Researcher: The target is a DUF3795 domain-containing protein from Methanobacteriaceae.

Target sequence: MKMPEKIDNMMFAPCGMNCKLCIKHISKSNPCPGCLIDSPNKTKNALKCKIKKCLETKRVKYCGRCSEFPCKLMKKQDKNYKKRYNYSTLDNAKRITYTGINRIMLEDKLNWECPSCGGIISIQERVCSDCGLNKED

Starting binder: NKEIEIIEKILEILEKILKILDKLKKKVSKKESSEELDKIFEIIIEAKKILKKMNFRKKKKLKKLKS

In silico complex, binder last:
């Protein structure tokens, strides 16, 4: 999957995940459309997401705009993502209030676009989905 | 090799400027000043994009010569 010229802001999950960089989204078969899209094509874990259900109850679109931020659910998710992928969803969620989603998406395009072919490098595999180039830090 | 090091130093400087912009963005209350900071951010991101592409090409050429 090629990196778009501009990552759609709808790909920014309420929890601070960038769904454009998710291995399940860039899958060749039955790709996940992103957390904000209502679709049966979402993964089972995305459909059961406690953070999304919490936001619906509180009627808040993003965790970074919640009065209880950073809550235990967000801290637990962030710890797991940092440990597994060296990617902070908590930092992303915090930044939407001041920096804005557009700047986060520009930074992610810069950091996660394959320099060889323009494909998407997923945070989970750190390998270009099109050409197999390994991400170098 | 010197060119790669110079480009990497420039990229570090641009990253420091982006961090300062984040701090300024938090302090700015006026919409016009906030929009000007967004324009500066976009210019810096474009400059970083160009430098990263140049550095990738130079590193790829250098790696090929070493093999």
């Amino acid at each position: 999957m090629k990196m778009p010229e501009k990552i759609d802001n709808m790909m920014f999950a309420p929890c601070g995940m960038n769904c454009k960089l998710c291995i399940k989204h860039i899958s060749k078969s039955n790709p996940c459309p992103g957390c904000l899209i209502d679709s049966p094509n979402k993964t089972k874990n995305a459909l059961k997401c406690k953070i999304k259900k919490c936001l619906e109850t509180k009627r808040v679109k993003y965790c970074g705009r919640c009065s209880e931020f950073p809550c235990k659910l967000m801290k637990k998710q962030d710890k797991n993502y940092k440990k597994r992928y060296n990617y902070s969803t908590l930092d992303n969620a915090k930044r939407i209030t001041y920096t804005g989603i557009n700047r986060i998406m520009l930074e992610d395009k810069l950091n996660w676009e394959c320099p060889s072919c323009g494909g998407i490098i997923s945070i989970q595999e750190r390998v270009c989905s099109d050409c197999g180039l390994n991400k170098e830090d | 090799n010197k060119e790669i090091e110079i480009i990497e130093k420039i990229l570090e400087i641009l990253e420091k400027i982006l961090k300062i912009l984040d701090k300024l963005k938090k302090k700015v209350s006026k919409k016009e000043s906030s929009e000007e900071l967004d324009k500066i951010f976009e210019i810096i991101i474009e400059a970083k994009k160009i430098l990263k592409k140049m550095n990738f090409r130079k590193k790829k050429k250098l790696k090929k010569l070493k093999s």

Modeller: All structures and binding changes here are computational predictions, not experimental observations.

Researcher: What does N1H/K48M do to the starting binder?

Modeller: The modelled interface is essentially unchanged. The starting design cannot be placed reliably on the target. In the variant, M48 on binder helix 2 rests against target L110, while H1 finds no lasting partner. Methionine suits a leucine neighbour, but that brings no clear gain here, and the start remains the current lead.

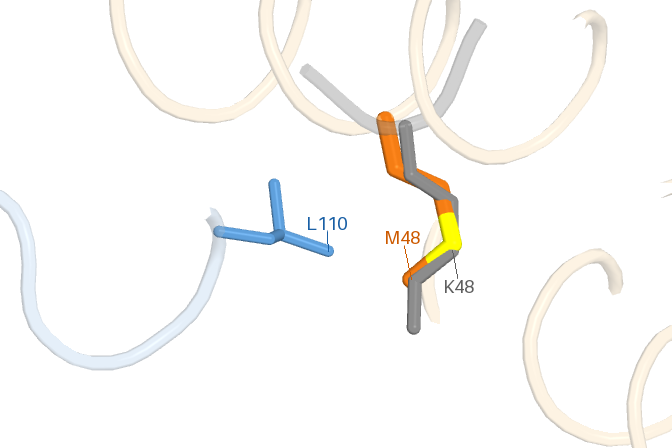
Binder edit K48M beside target L110, with the old side chain gray, the new one orange and target residues blue. These views use one predicted model apiece and draw its polar contacts as dashes; some don't hold up in repeat predictions, and the text doesn't count them.

Researcher: What about K49R/N55R/K59R, all in helix 2?

Modeller: The modelled interface improves, and this becomes the current lead. Binder R49 lies against target L110, R59 forms a salt bridge with target E136, and R55 makes no consistent contact. Arginine's reach and broad charged tip may help anchor the helix, though the three edits cannot be credited separately.

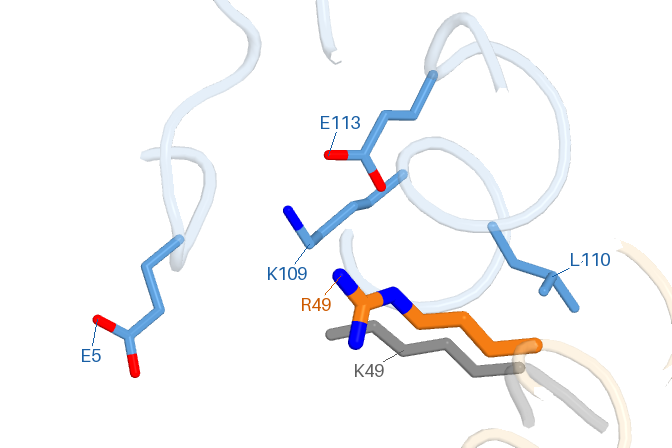
Binder edit K49R with target K109, L110 and E113.

Researcher: And F41D/E42D/K52R on that design?

Modeller: The modelled interface deteriorates sharply, and the binder's placement becomes uncertain. In the current lead, F41 sits against target R103, L106 and E107, and E42 against L106. Binder K52 lies along L110 and hydrogen-bonds to N111. Replacing an aromatic ring with a short, charged aspartate plausibly removes important packing, although either other edit could contribute.

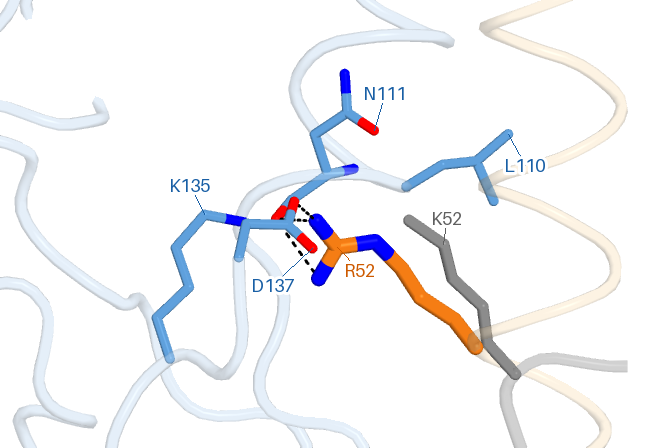
Binder edit K52R with target L110, N111, K135 and D137.

Researcher: How does F41Y/E42Q/R55Q fare?

Modeller: It makes the modelled interface deteriorate, leaving no dependable binding position. Binder R55 had no regular partner, so suspicion falls on F41 and E42, which both touch target L106. Tyrosine adds a hydroxyl and glutamine removes a charge. Even these conservative changes may disturb the fit, but there are no reliable new contacts to show how.

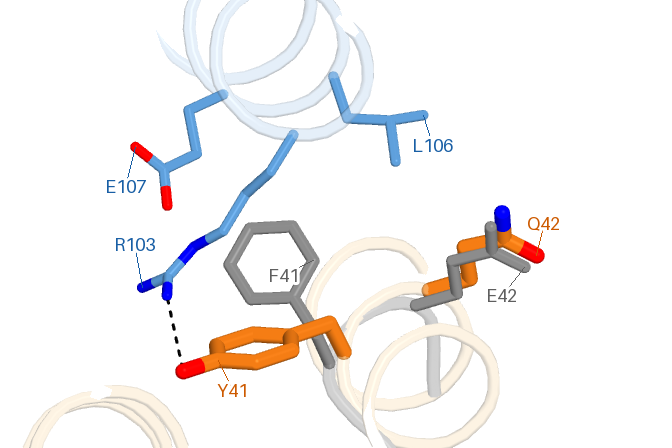
Binder edits F41Y/E42Q with target R103, L106 and E107.

Researcher: What happens with I45M/R59P?

Modeller: There is a large deterioration in the modelled interface, and again the binder does not settle. Its I45 had rested on target L110, and R59 had paired with target E136. Methionine is more flexible than branched isoleucine, while proline cannot make the salt bridge and tends to disrupt helices. Either could be responsible.

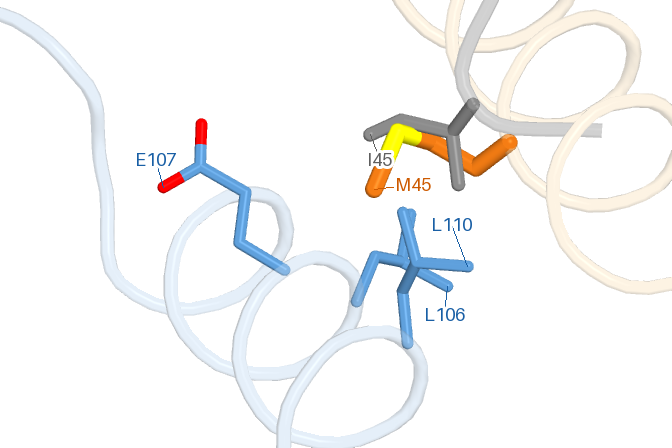
Binder edit I45M with target L106, E107 and L110.

Researcher: What comes of L37Y/I43S/K48M?

Modeller: This step improves the modelled interface, and all three edits enter the current lead. Binder M48 touches target L110 as the lysine did, now without a charge beside the leucine. Positions 37 and 43 have no persistent contact before or after. Elsewhere, binder I45 gains contact with L106 and R49 with K109, while F41 loses E107. K48M brought no clear gain alongside N1H, so its value may depend on the surrounding sequence.

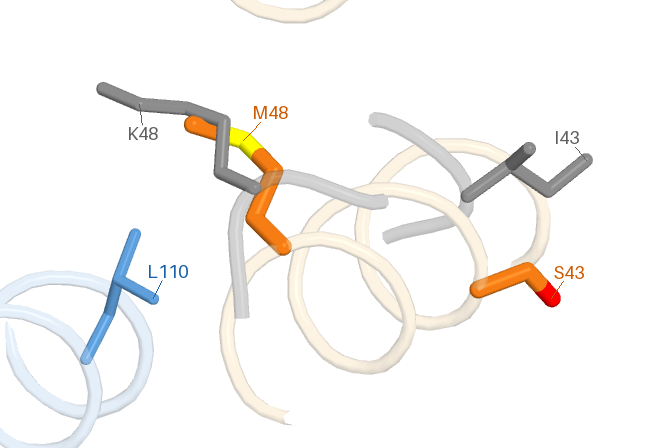
Binder edits K48M and I43S, with target L110.

Researcher: How about F41M/R49K?

Modeller: The modelled interface deteriorates substantially. Binder M41 still touches target R103. K49 keeps the salt bridge to target E113 and stays near the like-charged K109, but loses arginine's packing against it. Binder K26 gains contact with target Y98. These modest differences hardly explain so large a drop, though the flat groups of phenylalanine and arginine may fit better than flexible replacements.

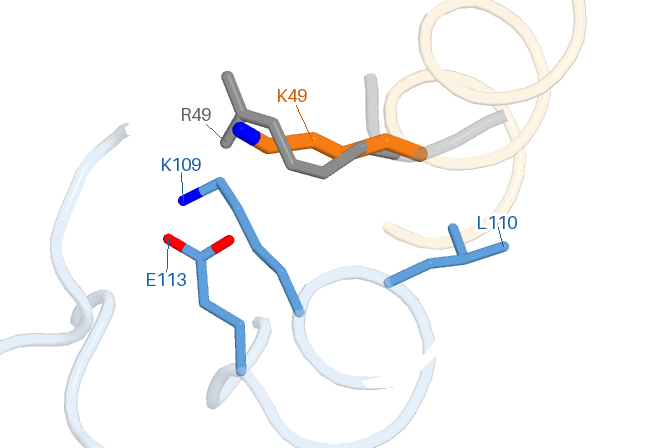
Binder edit R49K with target K109, L110 and E113.

Researcher: And E42L/M48F?

Modeller: Here too the modelled interface deteriorates greatly, with no trustworthy placement remaining. Binder E42 had lain against target L106, and M48 against L110. Both replacements look reasonable beside leucines, but being hydrophobic does not guarantee a fit. A rigid phenyl ring may be unable to adapt as methionine does, although E42L could share the blame.

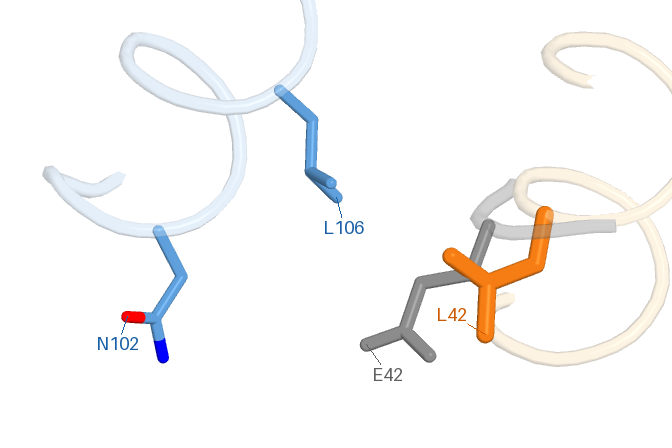
Binder edit E42L with target N102 and L106.

Researcher: What if F41Y/E42Q is combined with L18W, in helix 1?

Modeller: The result is a deterioration of the modelled interface. Binder L18 only grazed target R103, whereas W18 leans on E107. Y41 retains R103 and adds packing and a hydrogen bond to E107, and Q42 retains L106. Binder D38 gains a salt bridge to R103, but binder K25 comes near that same positive residue, which may offset the gains. F41Y/E42Q has now appeared in two unfavorable variants, here despite added contacts.

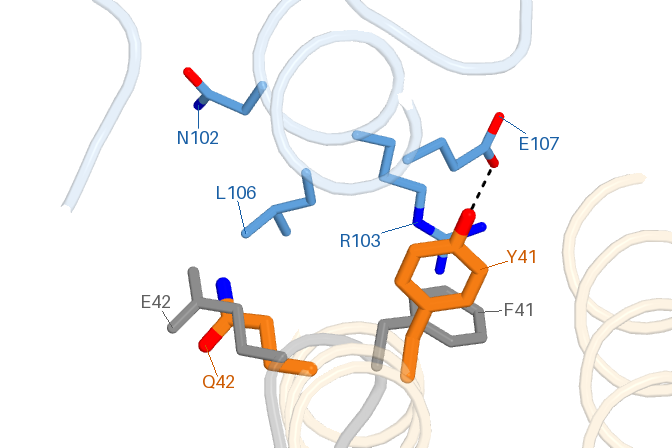
Binder edits F41Y/E42Q with target N102, R103, L106 and E107.

Researcher: What is the effect of K9A/E42A/K64R?

Modeller: The modelled interface holds about level, so the current lead stays. Binder positions 9 and 64 do not engage the target in either form. A42 merely brushes target L106, where glutamate made fuller contact. That suggests neither the charge nor the packing of E42 is essential.

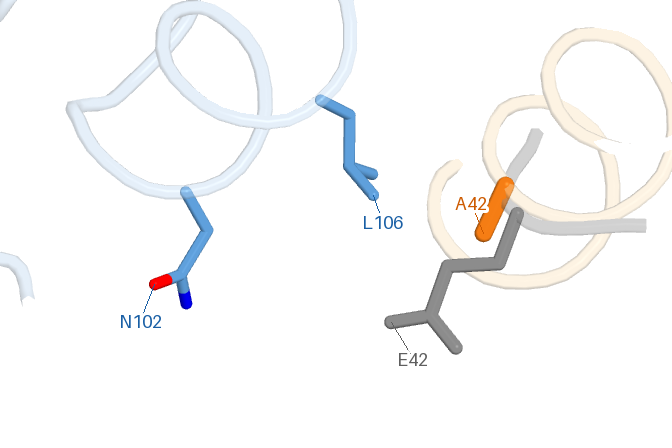
Binder edit E42A with target N102 and L106.

Researcher: Where does M48F/K53E/F56V leave things?

Modeller: With a severe deterioration of the modelled interface and no reliable arrangement of the chains. Binder M48 had met target L110, K53 had skimmed E113 and P115, and F56 had covered P115, S116 and L133. Glutamate at 53 could repel E113, and valine is smaller than phenylalanine and less suited to a helix. M48F also recurs, so the cause is unresolved.

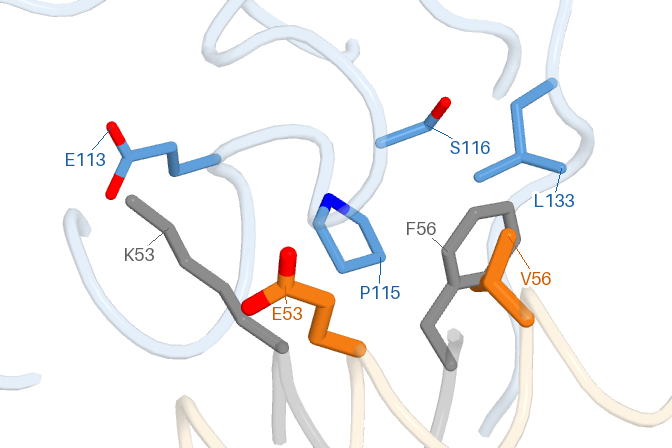
Binder edits F56V and K53E with target E113, P115, S116 and L133.

Researcher: What does L18M/D22E/E42D give?

Modeller: The modelled interface deteriorates. Binder D22 had a salt bridge to target R103, while the longer E22 instead touches and hydrogen-bonds to T99. D42 gives up target L106 to pair with R103, as binder D38 now also does. M18 trades a faint contact with R103 for one with E107, and binder K26 meets Y98. The new bridges may not compensate for the original, suggesting that an acid's position matters as well as its charge.

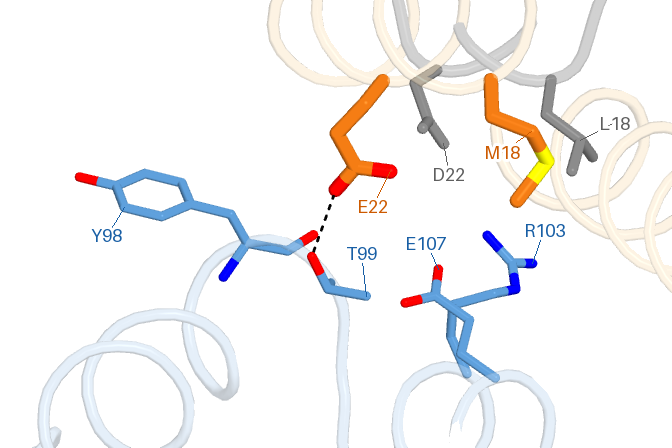
Binder edits D22E and L18M with target Y98, T99, R103 and E107.

Researcher: And L18K/A47Q?

Modeller: That pair improves the modelled interface and is carried forward. Where leucine just reached target R103, binder K18 forms a salt bridge with E107. Position 47 still has no stable partner. Binder D22 gains a bridge to target R95, though it also approaches the like-charged E107, and binder K25 hydrogen-bonds to the backbone of T99. The K18 charge pairing is the likeliest explanation, although it is not isolated.

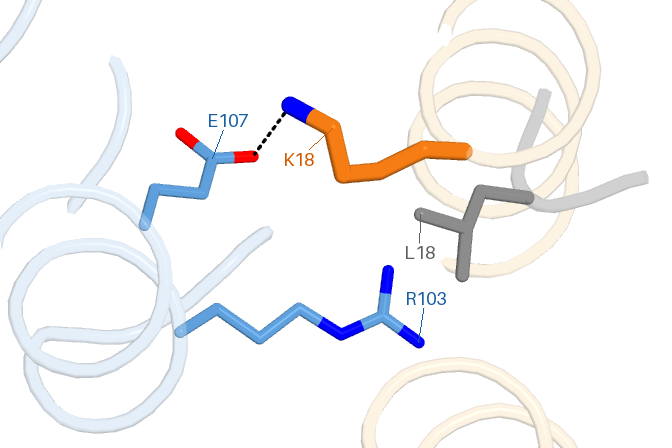
Binder edit L18K with target R103 and E107.

Researcher: How does the current lead respond to K25R/E32P?

Modeller: Its modelled interface deteriorates. Binder R25 shifts the backbone hydrogen bond from target T99 to Y98 and presses against R103, keeping two positive charges close. Binder Y37 loses a backbone hydrogen bond to R103. Position 32 makes no sustained contact either way, but proline could alter the beginning of helix 2.

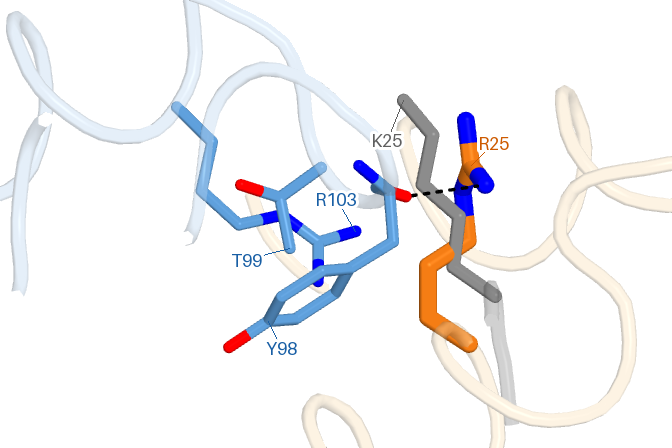
Binder edit K25R with target Y98, T99 and R103.

Researcher: What about K25R/S29D/E32P, which adds an edit in the loop between the helices?

Modeller: Against the current lead, the modelled interface again deteriorates. Binder R25 stays near target R103, now without the hydrogen bond that lysine made to T99. Neither position 29 nor 32 holds onto the target before or after. The added aspartate does not rescue the pair, and repulsion at 25 remains hard to separate from the proline's effect.

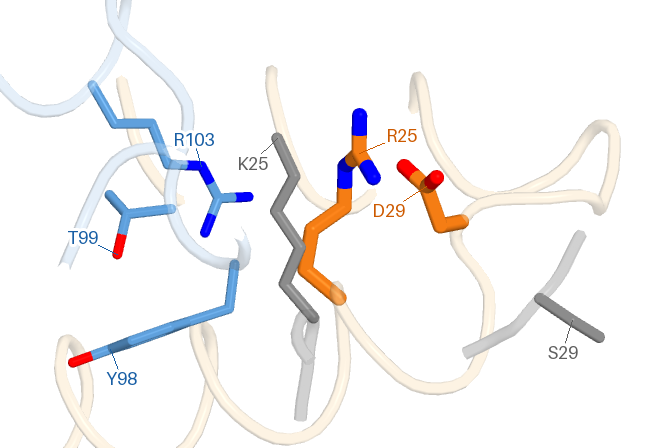
Binder edits K25R and S29D with target Y98, T99 and R103.

Researcher: What follows from K25S/F56A?

Modeller: An improvement in the modelled interface, making this the current lead. Binder S25 hydrogen-bonds to target R103, replacing lysine's bond to T99 and removing a likely repulsion. A56 keeps P115 but gives up S116 and L133. Binder K52 gains a hydrogen bond to the L110 backbone, and R59 nestles against E136, perhaps because the smaller A56 lets the helix settle. Meanwhile, binder D22 loses both its R95 bridge and its proximity to E107, and Y37 loses its backbone bond to R103. Either edit may drive the gain.

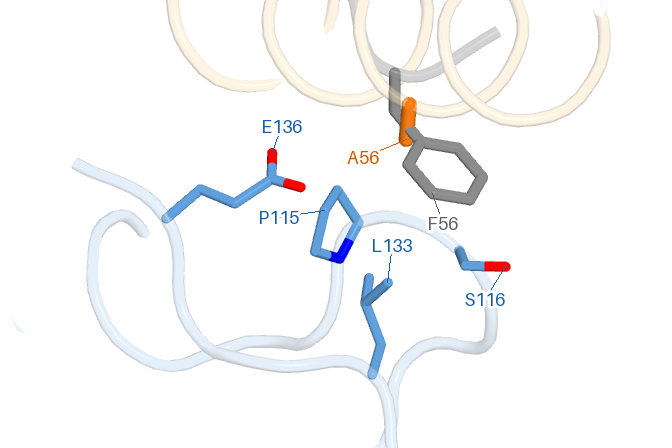
Binder edit F56A with target P115, S116, L133 and E136.

Researcher: And K26L/M48F?

Modeller: The modelled interface deteriorates markedly. Binder L26 still touches target Y98, and F48 still touches L110. However, binder I45 loses L106 and E107, K52 loses its bond to the L110 backbone, and D22 comes near the like-charged E107. The ring may wedge helix 2 away from the target. M48F never appears alone, but every variant containing it fares much worse.

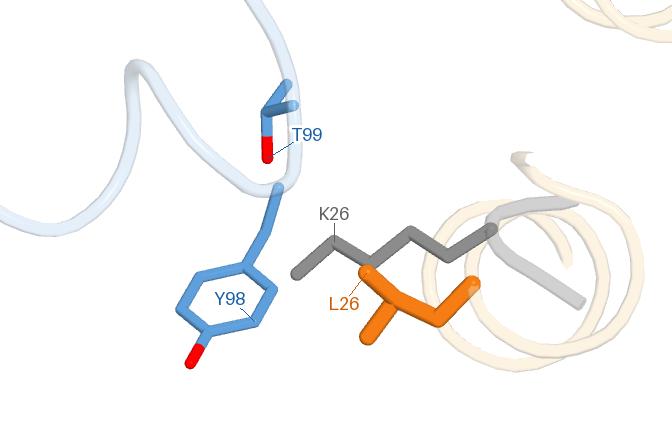
Binder edit K26L with target Y98 and T99.

Researcher: Which design is best overall?

Modeller: The one combining K49R/N55R/K59R, L37Y/I43S/K48M, L18K/A47Q and K25S/F56A. Its modelled interface is greatly improved over the start and is predicted with confidence.

Final binder: NKEIEIIEKILEILEKIKKILDKLSKKVSKKESSEEYDKIFESIIEQMRILKKMRARKRKKLKKLKS

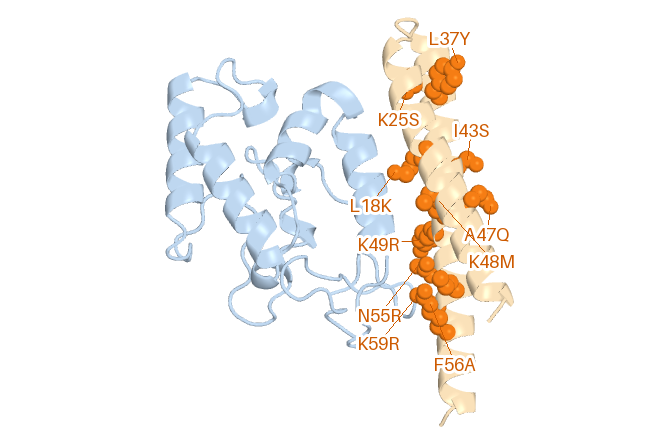
The final complex, with the target pale blue, the binder pale orange and side chains that differ from the start as orange spheres.

Researcher: What does this target want from a binder?

Modeller: The predictions favor a well-fitted hydrophobic strip on binder helix 2, with F41, I45 and M48 covering the target helix around L106 and L110. Binder K52 extends it, lying along L110 and hydrogen-bonding to its backbone and to N111. Alanine is tolerated at binder position 42 and is enough at 56, against target P115.

Around that strip, they favor complementary charges. Binder K18, R49 and R59 pair with target E107, E113 and E136, respectively. Target R103 takes the short acids D22 and D38 and a small, neutral hydrogen-bonding residue, S25. Binder K26 rests against target Y98, and D22 also bonds to T99.

They argue against phenylalanine at binder position 48, replacing F41, a positive side chain at 25, and the variants carrying proline in helix 2. Because these edits came in groups, each preference is an inference, but overall the predictions favor fit and well-placed charge over added bulk.